# Designing a minibinder for a Streptosporangiales recombinase

The target is a recombinase family protein from Streptosporangiales, possibly a single domain of it.

Target sequence: MALIGLVRVSTDKQNTQRQHDALAPICLKVFEEKISGKLNTDDRPALLNALSHIRDGDLLTVQEVDRLGRNLLEGLIVLNDLFQRDVGVKVLEGIAAGEHTERLP

Starting binder: SQEERRERLRRVIRKLIKAFPDLKLFLLFAEIFVDQFIELLKKNGFSDEEELIDYFEKKKIKFSPSMMELIREMARAILKEEKEEEEEQ

Folding the sequences together gives this model.
Amino acid sequence: MALIGLVRVSTDKQNTQRQHDALAPICLKVFEEKISGKLNTDDRPALLNALSHIRDGDLLTVQEVDRLGRNLLEGLIVLNDLFQRDVGVKVLEGIAAGEHTERLP
Amino acid sequence: SQEERRERLRRVIRKLIKAFPDLKLFLLFAEIFVDQFIELLKKNGFSDEEELIDYFEKKKIKFSPSMMELIREMARAILKEEKEEEEEQ
């Protein structure tokens, strides 16, 4: 099992750095998404690259669940896609903190 | 009234998490964005949940059948006034 990180770039560079600081020690690889505003997963190259590194049992890892999308629609789309791909997700902080897989205990 | 809509939506989300635990992450994400969900419905003037589904289809967003059902339930909680019992049946 490996953790594959995704960072969402913020105009606040300290916010982006905090994401890297949280993810780098525990993730095998971290992908940074610089531009968001695209709703479809196919139009998010960093997310696609992270997903290409996911194998059975690996977890897509984010600092908080809202790092998966900048708004409701962006996030719902990616979560739907992760669900259909059976990709597990690890969230480090917030109300959704934890590991989210089909084989949850 | 806006606070009441937030609470109704959160209440529905908590019930849905119990019914669909494998979609917990999706529902927790929606809970963070309850205000945006309500604003989406209000901004577009949808009369029922099927118009929201049509909106997603226009954007080429294909939700799984399970997630579409959750979206319908969340939309019904907001679009159906809490006092219109017969339309919830």

Nothing here is measured in a lab: every structure and every outcome is a computer prediction.

## The binder's second helix and its neighbors

What does F33Y/L40K/Y55H do to the starting binder, the first baseline? Binder F33 rests against target D66, N71 and L72, while L40 has no lasting contact and Y55 only grazes target L73.

Computed binding goes down sharply. Y33 keeps the old partners, adds target R70 and hydrogen-bonds to the G69 backbone, while K40 and H55 make no lasting contact. These contacts do not explain the loss, which might come from disturbing the binder's own fold.

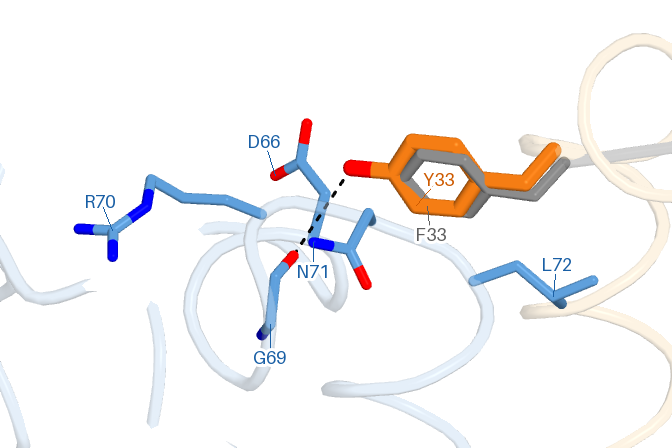
F33Y beside target D66, G69, R70, N71 and L72, with the old side chain in gray, the new one in orange and target residues in blue. Each close-up shows one of several predicted models, with close polar atoms joined by dashes; the text counts only contacts that most of the models share.

How does F26I/Q36W/M67H fare? Binder F26 touches target L76, and M67 meets target N80 and F83. Q36 lies against target N71 and L72, hydrogen-bonding to the L72 backbone.

The variant is predicted to bind much worse, and it cannot be placed reliably on the target. Trading the slim glutamine amide for a bulky ring may cost that hydrogen bond, but any of the three replacements could be responsible.

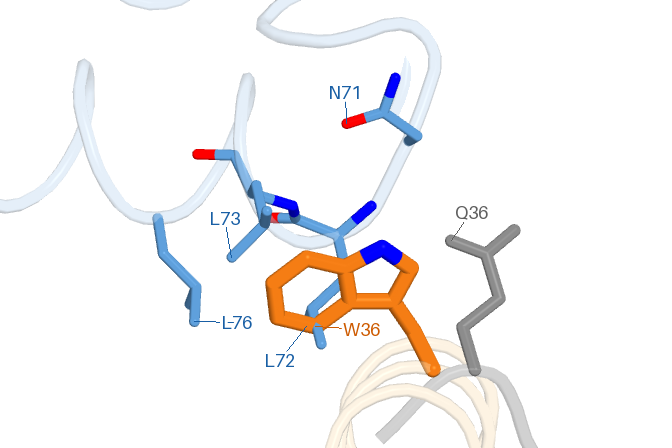
Q36W, laid onto the baseline's pose, with target N71, L72, L73 and L76.

What about D22M/L23W/F29W? In a binder loop, D22 brushes target F83 and L23 leans on it. F29, on the second helix, sits among target V65, D66, L72, G75, L76 and L79.

A large drop in computed binding follows. M22 skims target E102 to L104, and W23 leaves F83 for L104. W29 adds target L68 and G69 and bonds to the L72 backbone, but binder L25 loses target V65. Tryptophan may be too large for this mostly nonpolar pocket.

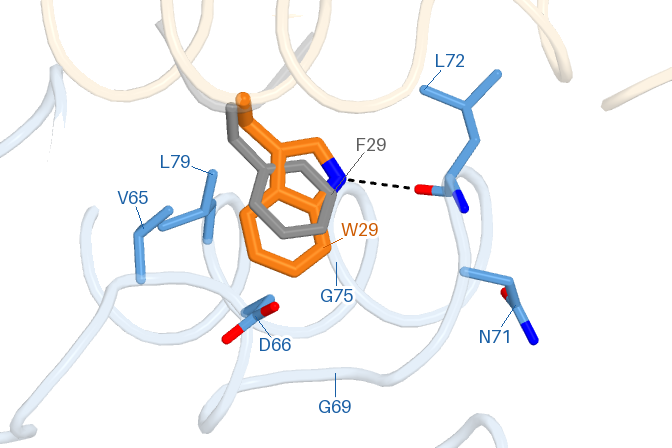
F29W among target V65, D66, G69, N71, L72, G75 and L79.

## The surface around target L76 and L79

What comes of F26Y/I61V/F63I? Binder F26 contacts target L76, while in a binder loop I61 touches target I77 and F63 covers target L76 and N80.

Predicted binding is far weaker. Y26 shifts from target L76 to L79, N80, F83 and L104, bonding to the L79 backbone. V61 touches target L73 and I77, and I63 keeps only L76. A polar hydroxyl on this oily surface and a smaller residue at 63 are both plausible costs.

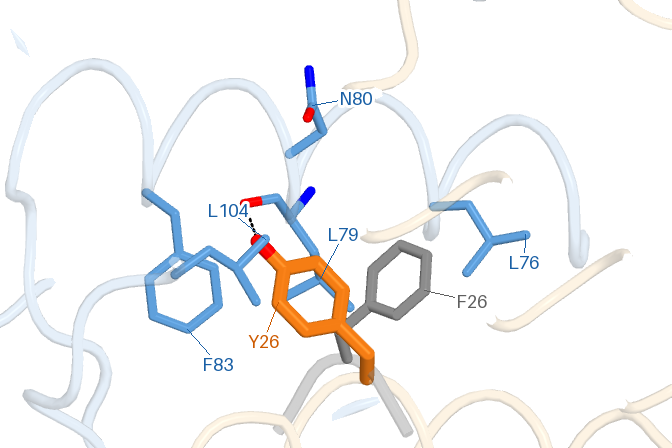
F26Y with target L76, L79, N80, F83 and L104.

How does L23W/F29W/F33R compare with the baseline? Binder L23 touches target F83, F29 fills the pocket between target V65 and L79, and F33 meets target D66, N71 and L72.

Computed binding goes down. W23 again moves to target L104, and W29 again bonds to the L72 backbone as binder L25 loses V65. R33 hydrogen-bonds to the target's G69 backbone and lies along N71 and L72. The loss is milder than with D22M/L23W/F29W, suggesting that R33 helps, M22 hurts, or both.

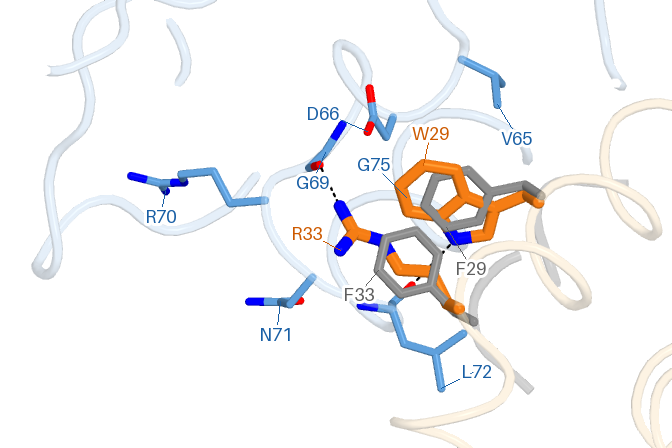
F29W and F33R with target V65, D66, G69, R70, N71, L72 and G75.

What happens with F26Y/F33S/M67F? Binder F26 rests on target L76, F33 on target D66, N71 and L72, and M67 on target N80 and F83.

This one is predicted to bind far worse, with no dependable arrangement of the complex. Serine is probably too short to cover what F33 covers, and the two new rings may crowd the same stretch of target helix.

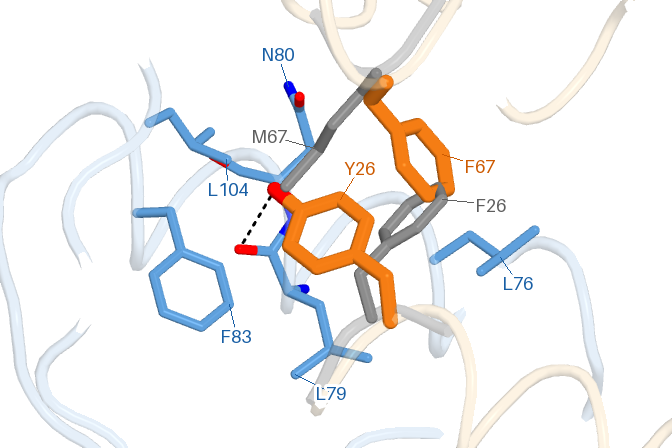
F26Y and M67F near target L76, L79, N80, F83 and L104.

Where does L25N/F26L/I32W lead? Binder L25 nestles among target V65, L79, V89 and H100. F26 touches target L76, and I32 touches target I95.

Computed binding falls steeply, and the binder's position becomes uncertain. Asparagine would bury a polar amide among largely nonpolar partners, and tryptophan may be too bulky at 32. The round says little about L26 alone.

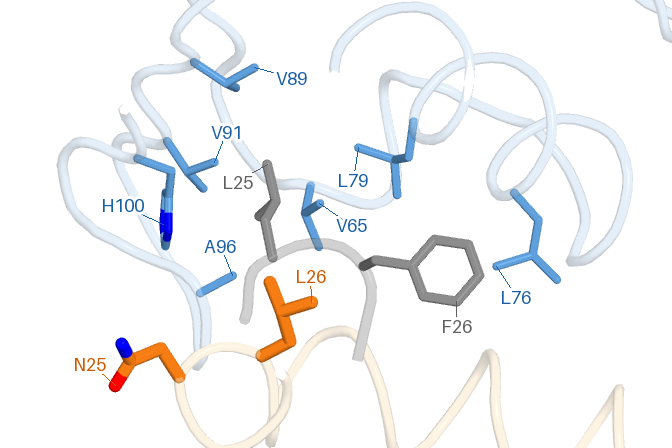
L25N and F26L, laid onto the baseline's pose, with target V65, L76, L79, V89, V91, A96 and H100.

## From the target's G69 loop to its tail

What is the effect of L23W/F29Y/E49P? Binder L23 leans on target F83, F29 occupies the pocket lined by target V65, L72 and L79, and E49 has no lasting target contact.

Computed binding stays about level, so the baseline is unchanged. Y29 remains in the pocket and hydrogen-bonds to the backbones of target G69, N71 and G75. W23 moves to target L104, P49 stays clear of the target, and binder K62 loses its backbone bond to target N80. Gains and losses may cancel, and proline could strain the binder's third helix.

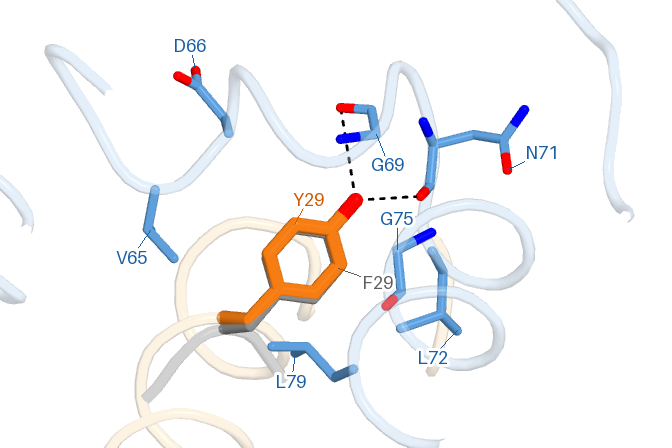
F29Y with target V65, D66, G69, N71, L72, G75 and L79.

And D22E/L23W/F26L? Binder D22 makes only glancing contact with target F83, L23 sits against that same ring, and F26 touches target L76.

Computed binding goes up, and this design becomes the baseline. E22 reaches target L104, W23 spans F83 and L104, and L26 contacts L76, L79 and F83. Binder M67 also gains target L76. Leucine may fit this nonpolar surface better than a flat ring, letting W23 hold both partners, though no replacement is tested alone.

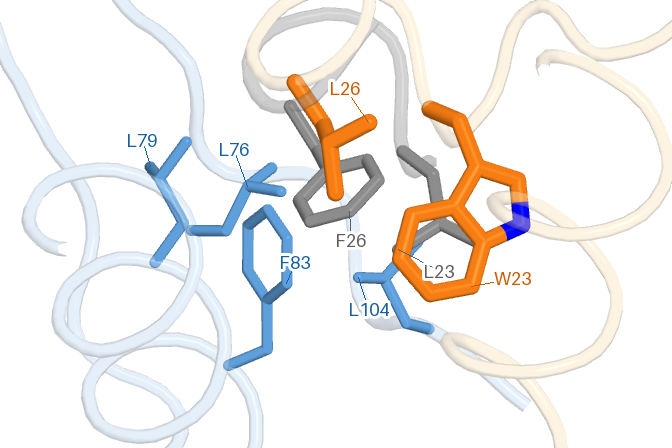
F26L and L23W with target L76, L79, F83 and L104.

How does the new baseline respond to L28R/F29W/M67F? Binder L28 touches target I95 and A96, F29 sits among target V65, D66, L72, G75 and L79, and M67 meets target L76 and N80.

The result is predicted to bind much worse. R28 keeps both partners and bonds to the target's I95 backbone, while W29 extends to target L68 and G69. F67 spreads over target L76, L79, N80 and F83, and binder L26 loses L76 and F83. The larger rings may be displacing a well-fitted neighbor.

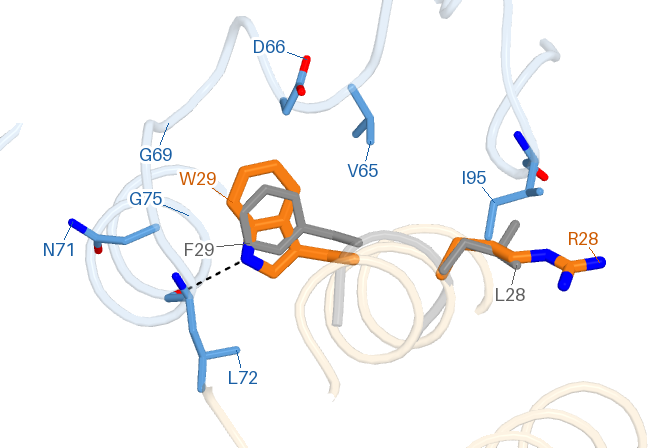
F29W and L28R with target V65, D66, G69, N71, L72, G75 and I95.

What follows from L26I/E31A/F56T? Binder L26 contacts target L76, L79 and F83, E31 lies against target I95, and F56, on the third helix, touches target L73.

Computed binding goes down. I26 loses target L76, A31 hardly reaches I95, and T56 has no lasting contact. Binder W23 also lets go of target F83. Each replacement gives up some contact, so the loss may be shared.

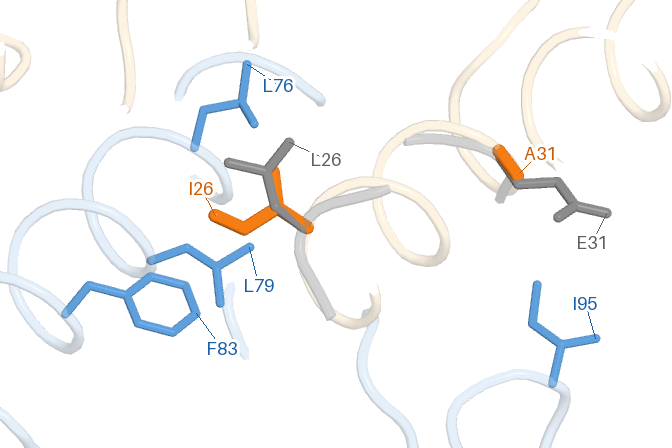
L26I and E31A with target L76, L79, F83 and I95.

## The region around target H100 and L104

What does L25F/L40I/M67E bring? Binder L25 is tucked against target L79, V89 and H100, L40 grazes target L73, and M67 rests on target L76 and N80.

Predicted binding is much poorer, and no trustworthy complex emerges. Phenylalanine may overfill the space at 25, while glutamate at 67 would press a charge against a target leucine.

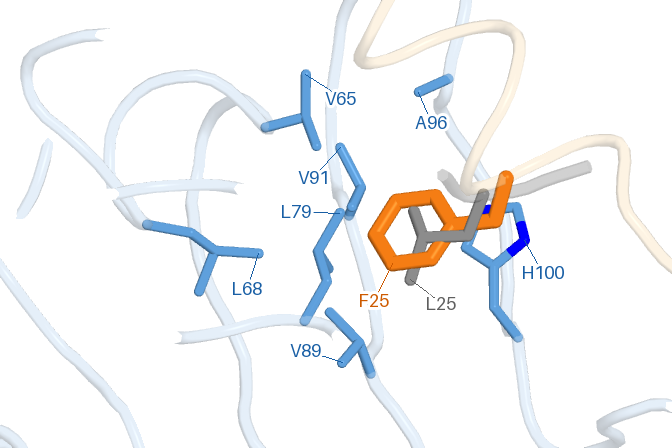
L25F with target V65, L68, L79, V89, V91, A96 and H100.

How about E22R/L40V/K62R? Binder E22 touches target L104, while L40 and K62 just brush target L73 and N80, respectively.

The variant is predicted to bind worse. R22 trades target L104 for E102 and P105 and bonds to the R103 backbone. V40 drops out of contact, and R62 still only skims N80. Losing L104 might matter, but the contacts offer no clear explanation.

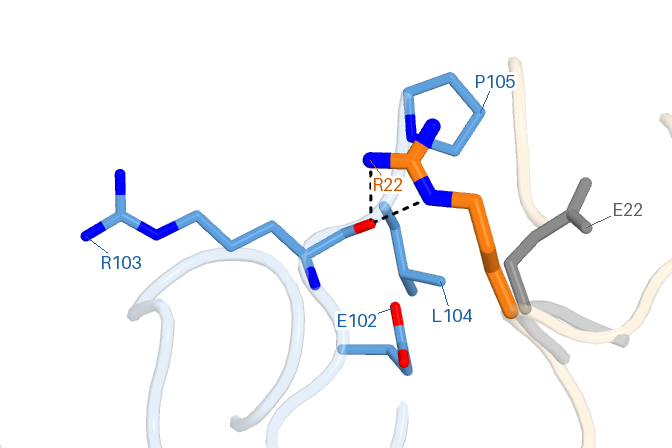
E22R with target E102, R103, L104 and P105.

What changes with E22Q/L25A/S64A? Binder E22 meets target L104, and L25 meets target L79, V89 and H100. S64 touches target Q84 and bonds through its own backbone to target N80.

Computed binding goes down by a wide margin. Q22 shifts to target E102, and A64 preserves both contacts, as a backbone bond needs no particular side chain. A25 keeps only target H100, so an emptied nonpolar pocket is the likeliest cause.

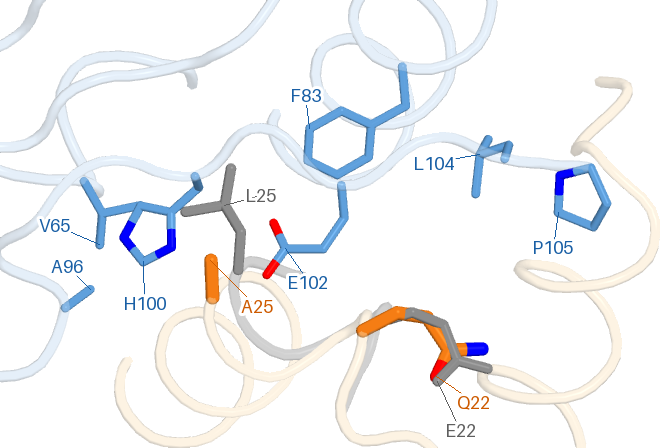
L25A and E22Q with target V65, F83, A96, H100, E102, L104 and P105.

## The target's loops at G69 and I95

What does L28R/F29Y/F33R do? Binder L28 lies on target I95 and A96, F29 fills the pocket between target V65 and L79, and F33 contacts target D66, R70, N71 and L72.

It is predicted to bind better and takes over as the baseline. All three new side chains hydrogen-bond to target backbone: R28 to I95, Y29 to G69 and N71, and R33 to G69 and R70. Most old contacts survive, although R33 comes near the like-charged target R8. Adding polar bonds while keeping nonpolar contact probably explains the gain, but the credit cannot be divided.

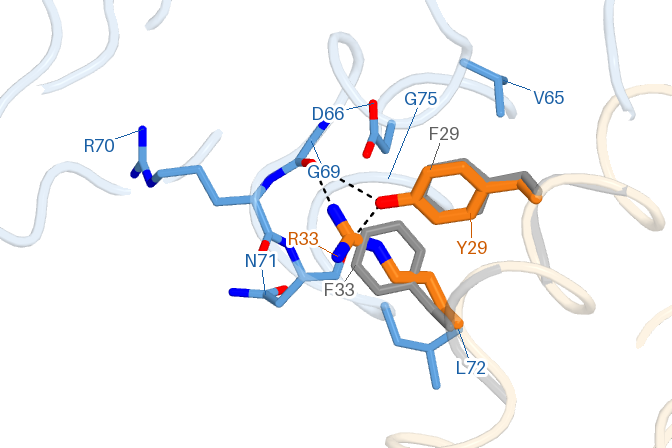
F29Y and F33R with target V65, D66, G69, R70, N71, L72 and G75.

How does this baseline take E22Q/Y29E/Y55W? Binder E22 touches target E102 and L104, and Y55 grazes target L73. Y29 fills its pocket and bonds to the target's G69 and N71 backbones.

Computed binding plunges, and the binder has no reliable placement. Glutamate at 29 is the leading suspect, since it removes the ring and would put a negative charge among nonpolar residues near target D66.

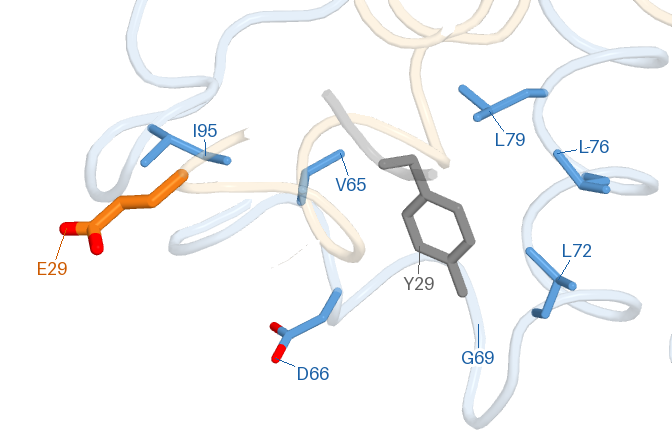
Y29E, laid onto the baseline's pose, with target V65, D66, G69, L72, L76, L79 and I95.

What results from E31L/I32M/F63E? Binder E31 touches target I95, I32 bridges target V65 and I95, and F63 covers target L76, I77 and N80.

Predicted binding weakens greatly, leaving the arrangement of the complex in doubt. A charge at 63 would suit the target's leucine and isoleucine poorly, though the other two replacements may contribute.

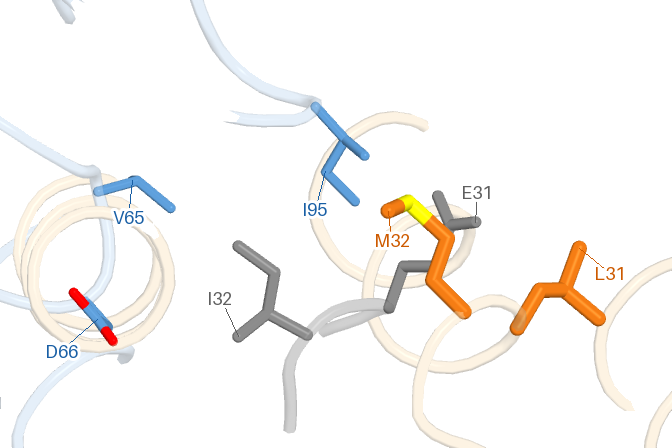
I32M and E31L, laid onto the baseline's pose, with target V65, D66 and I95.

What about Y29F/R33T/F56L? Binder Y29 bonds from its pocket to the backbones of target G69 and N71, R33 bonds to those of G69 and R70, and F56 touches target L73.

The design is predicted to bind far worse, with no convincing position on the target. Phenylalanine lacks the hydroxyl, and threonine lacks arginine's reach. Because earlier baselines accommodate F29, the smaller residues at 33 and 56 seem the likelier trouble.

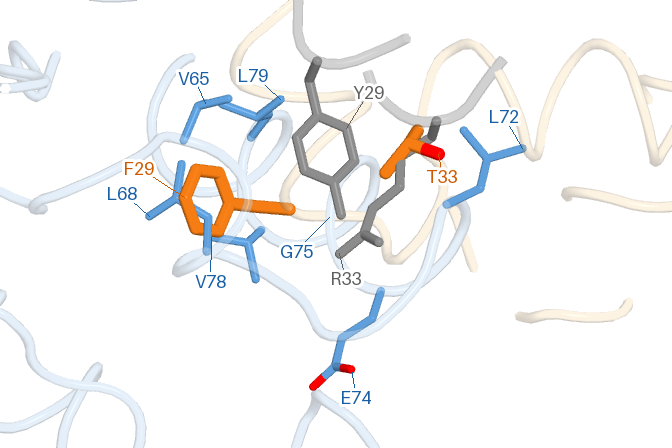
Y29F and R33T, laid onto the baseline's pose, with target V65, L68, L72, E74, G75, V78 and L79.

## What the target favors

The best design combines D22E/L23W/F26L with L28R/F29Y/F33R. It is predicted to bind better than the starting binder, and its interface is modelled with confidence.

Final binder: SQEERRERLRRVIRKLIKAFPEWKLLLRYAEIRVDQFIELLKKNGFSDEEELIDYFEKKKIKFSPSMMELIREMARAILKEEKEEEEEQ

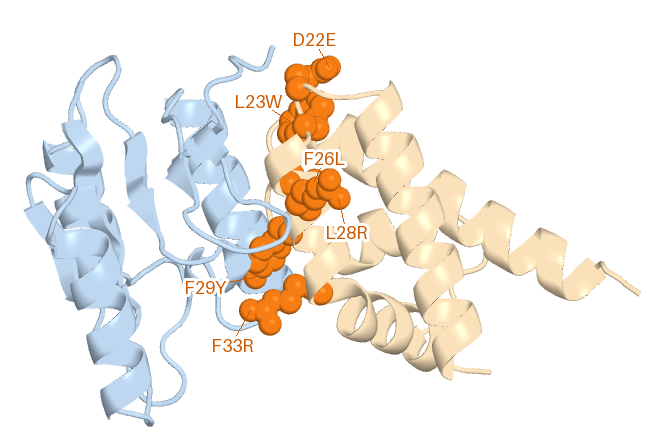
The whole final complex, with the target in pale blue, the binder in pale orange and side chains that differ from the start as orange spheres.

Since every round changes several residues, the lessons for single positions are inferences. The predictions favor a closely fitted nonpolar center on the binder's second helix: leucine at 25 against target L79, V89 and H100, leucine at 26 against L76, L79 and F83, and tyrosine at 29, filling the pocket between V65 and L79 while bonding to the G69 loop.

At the edges, they favor long side chains that reach target backbone, namely binder R28, R33 and Q36. Binder E22 and W23 cover target L104, with W23 also on F83. Binder I32 holds target V65 and I95, while F56, I61, F63 and M67 cover the target helix from L73 to N80.

The choices to avoid, going by the variants predicted to bind worse, are tryptophan at binder 29, tyrosine or isoleucine at 26, a smaller, larger or polar residue at 25, short side chains at 33 or 56, rings at 67, and negative charge at 29, 63 or 67.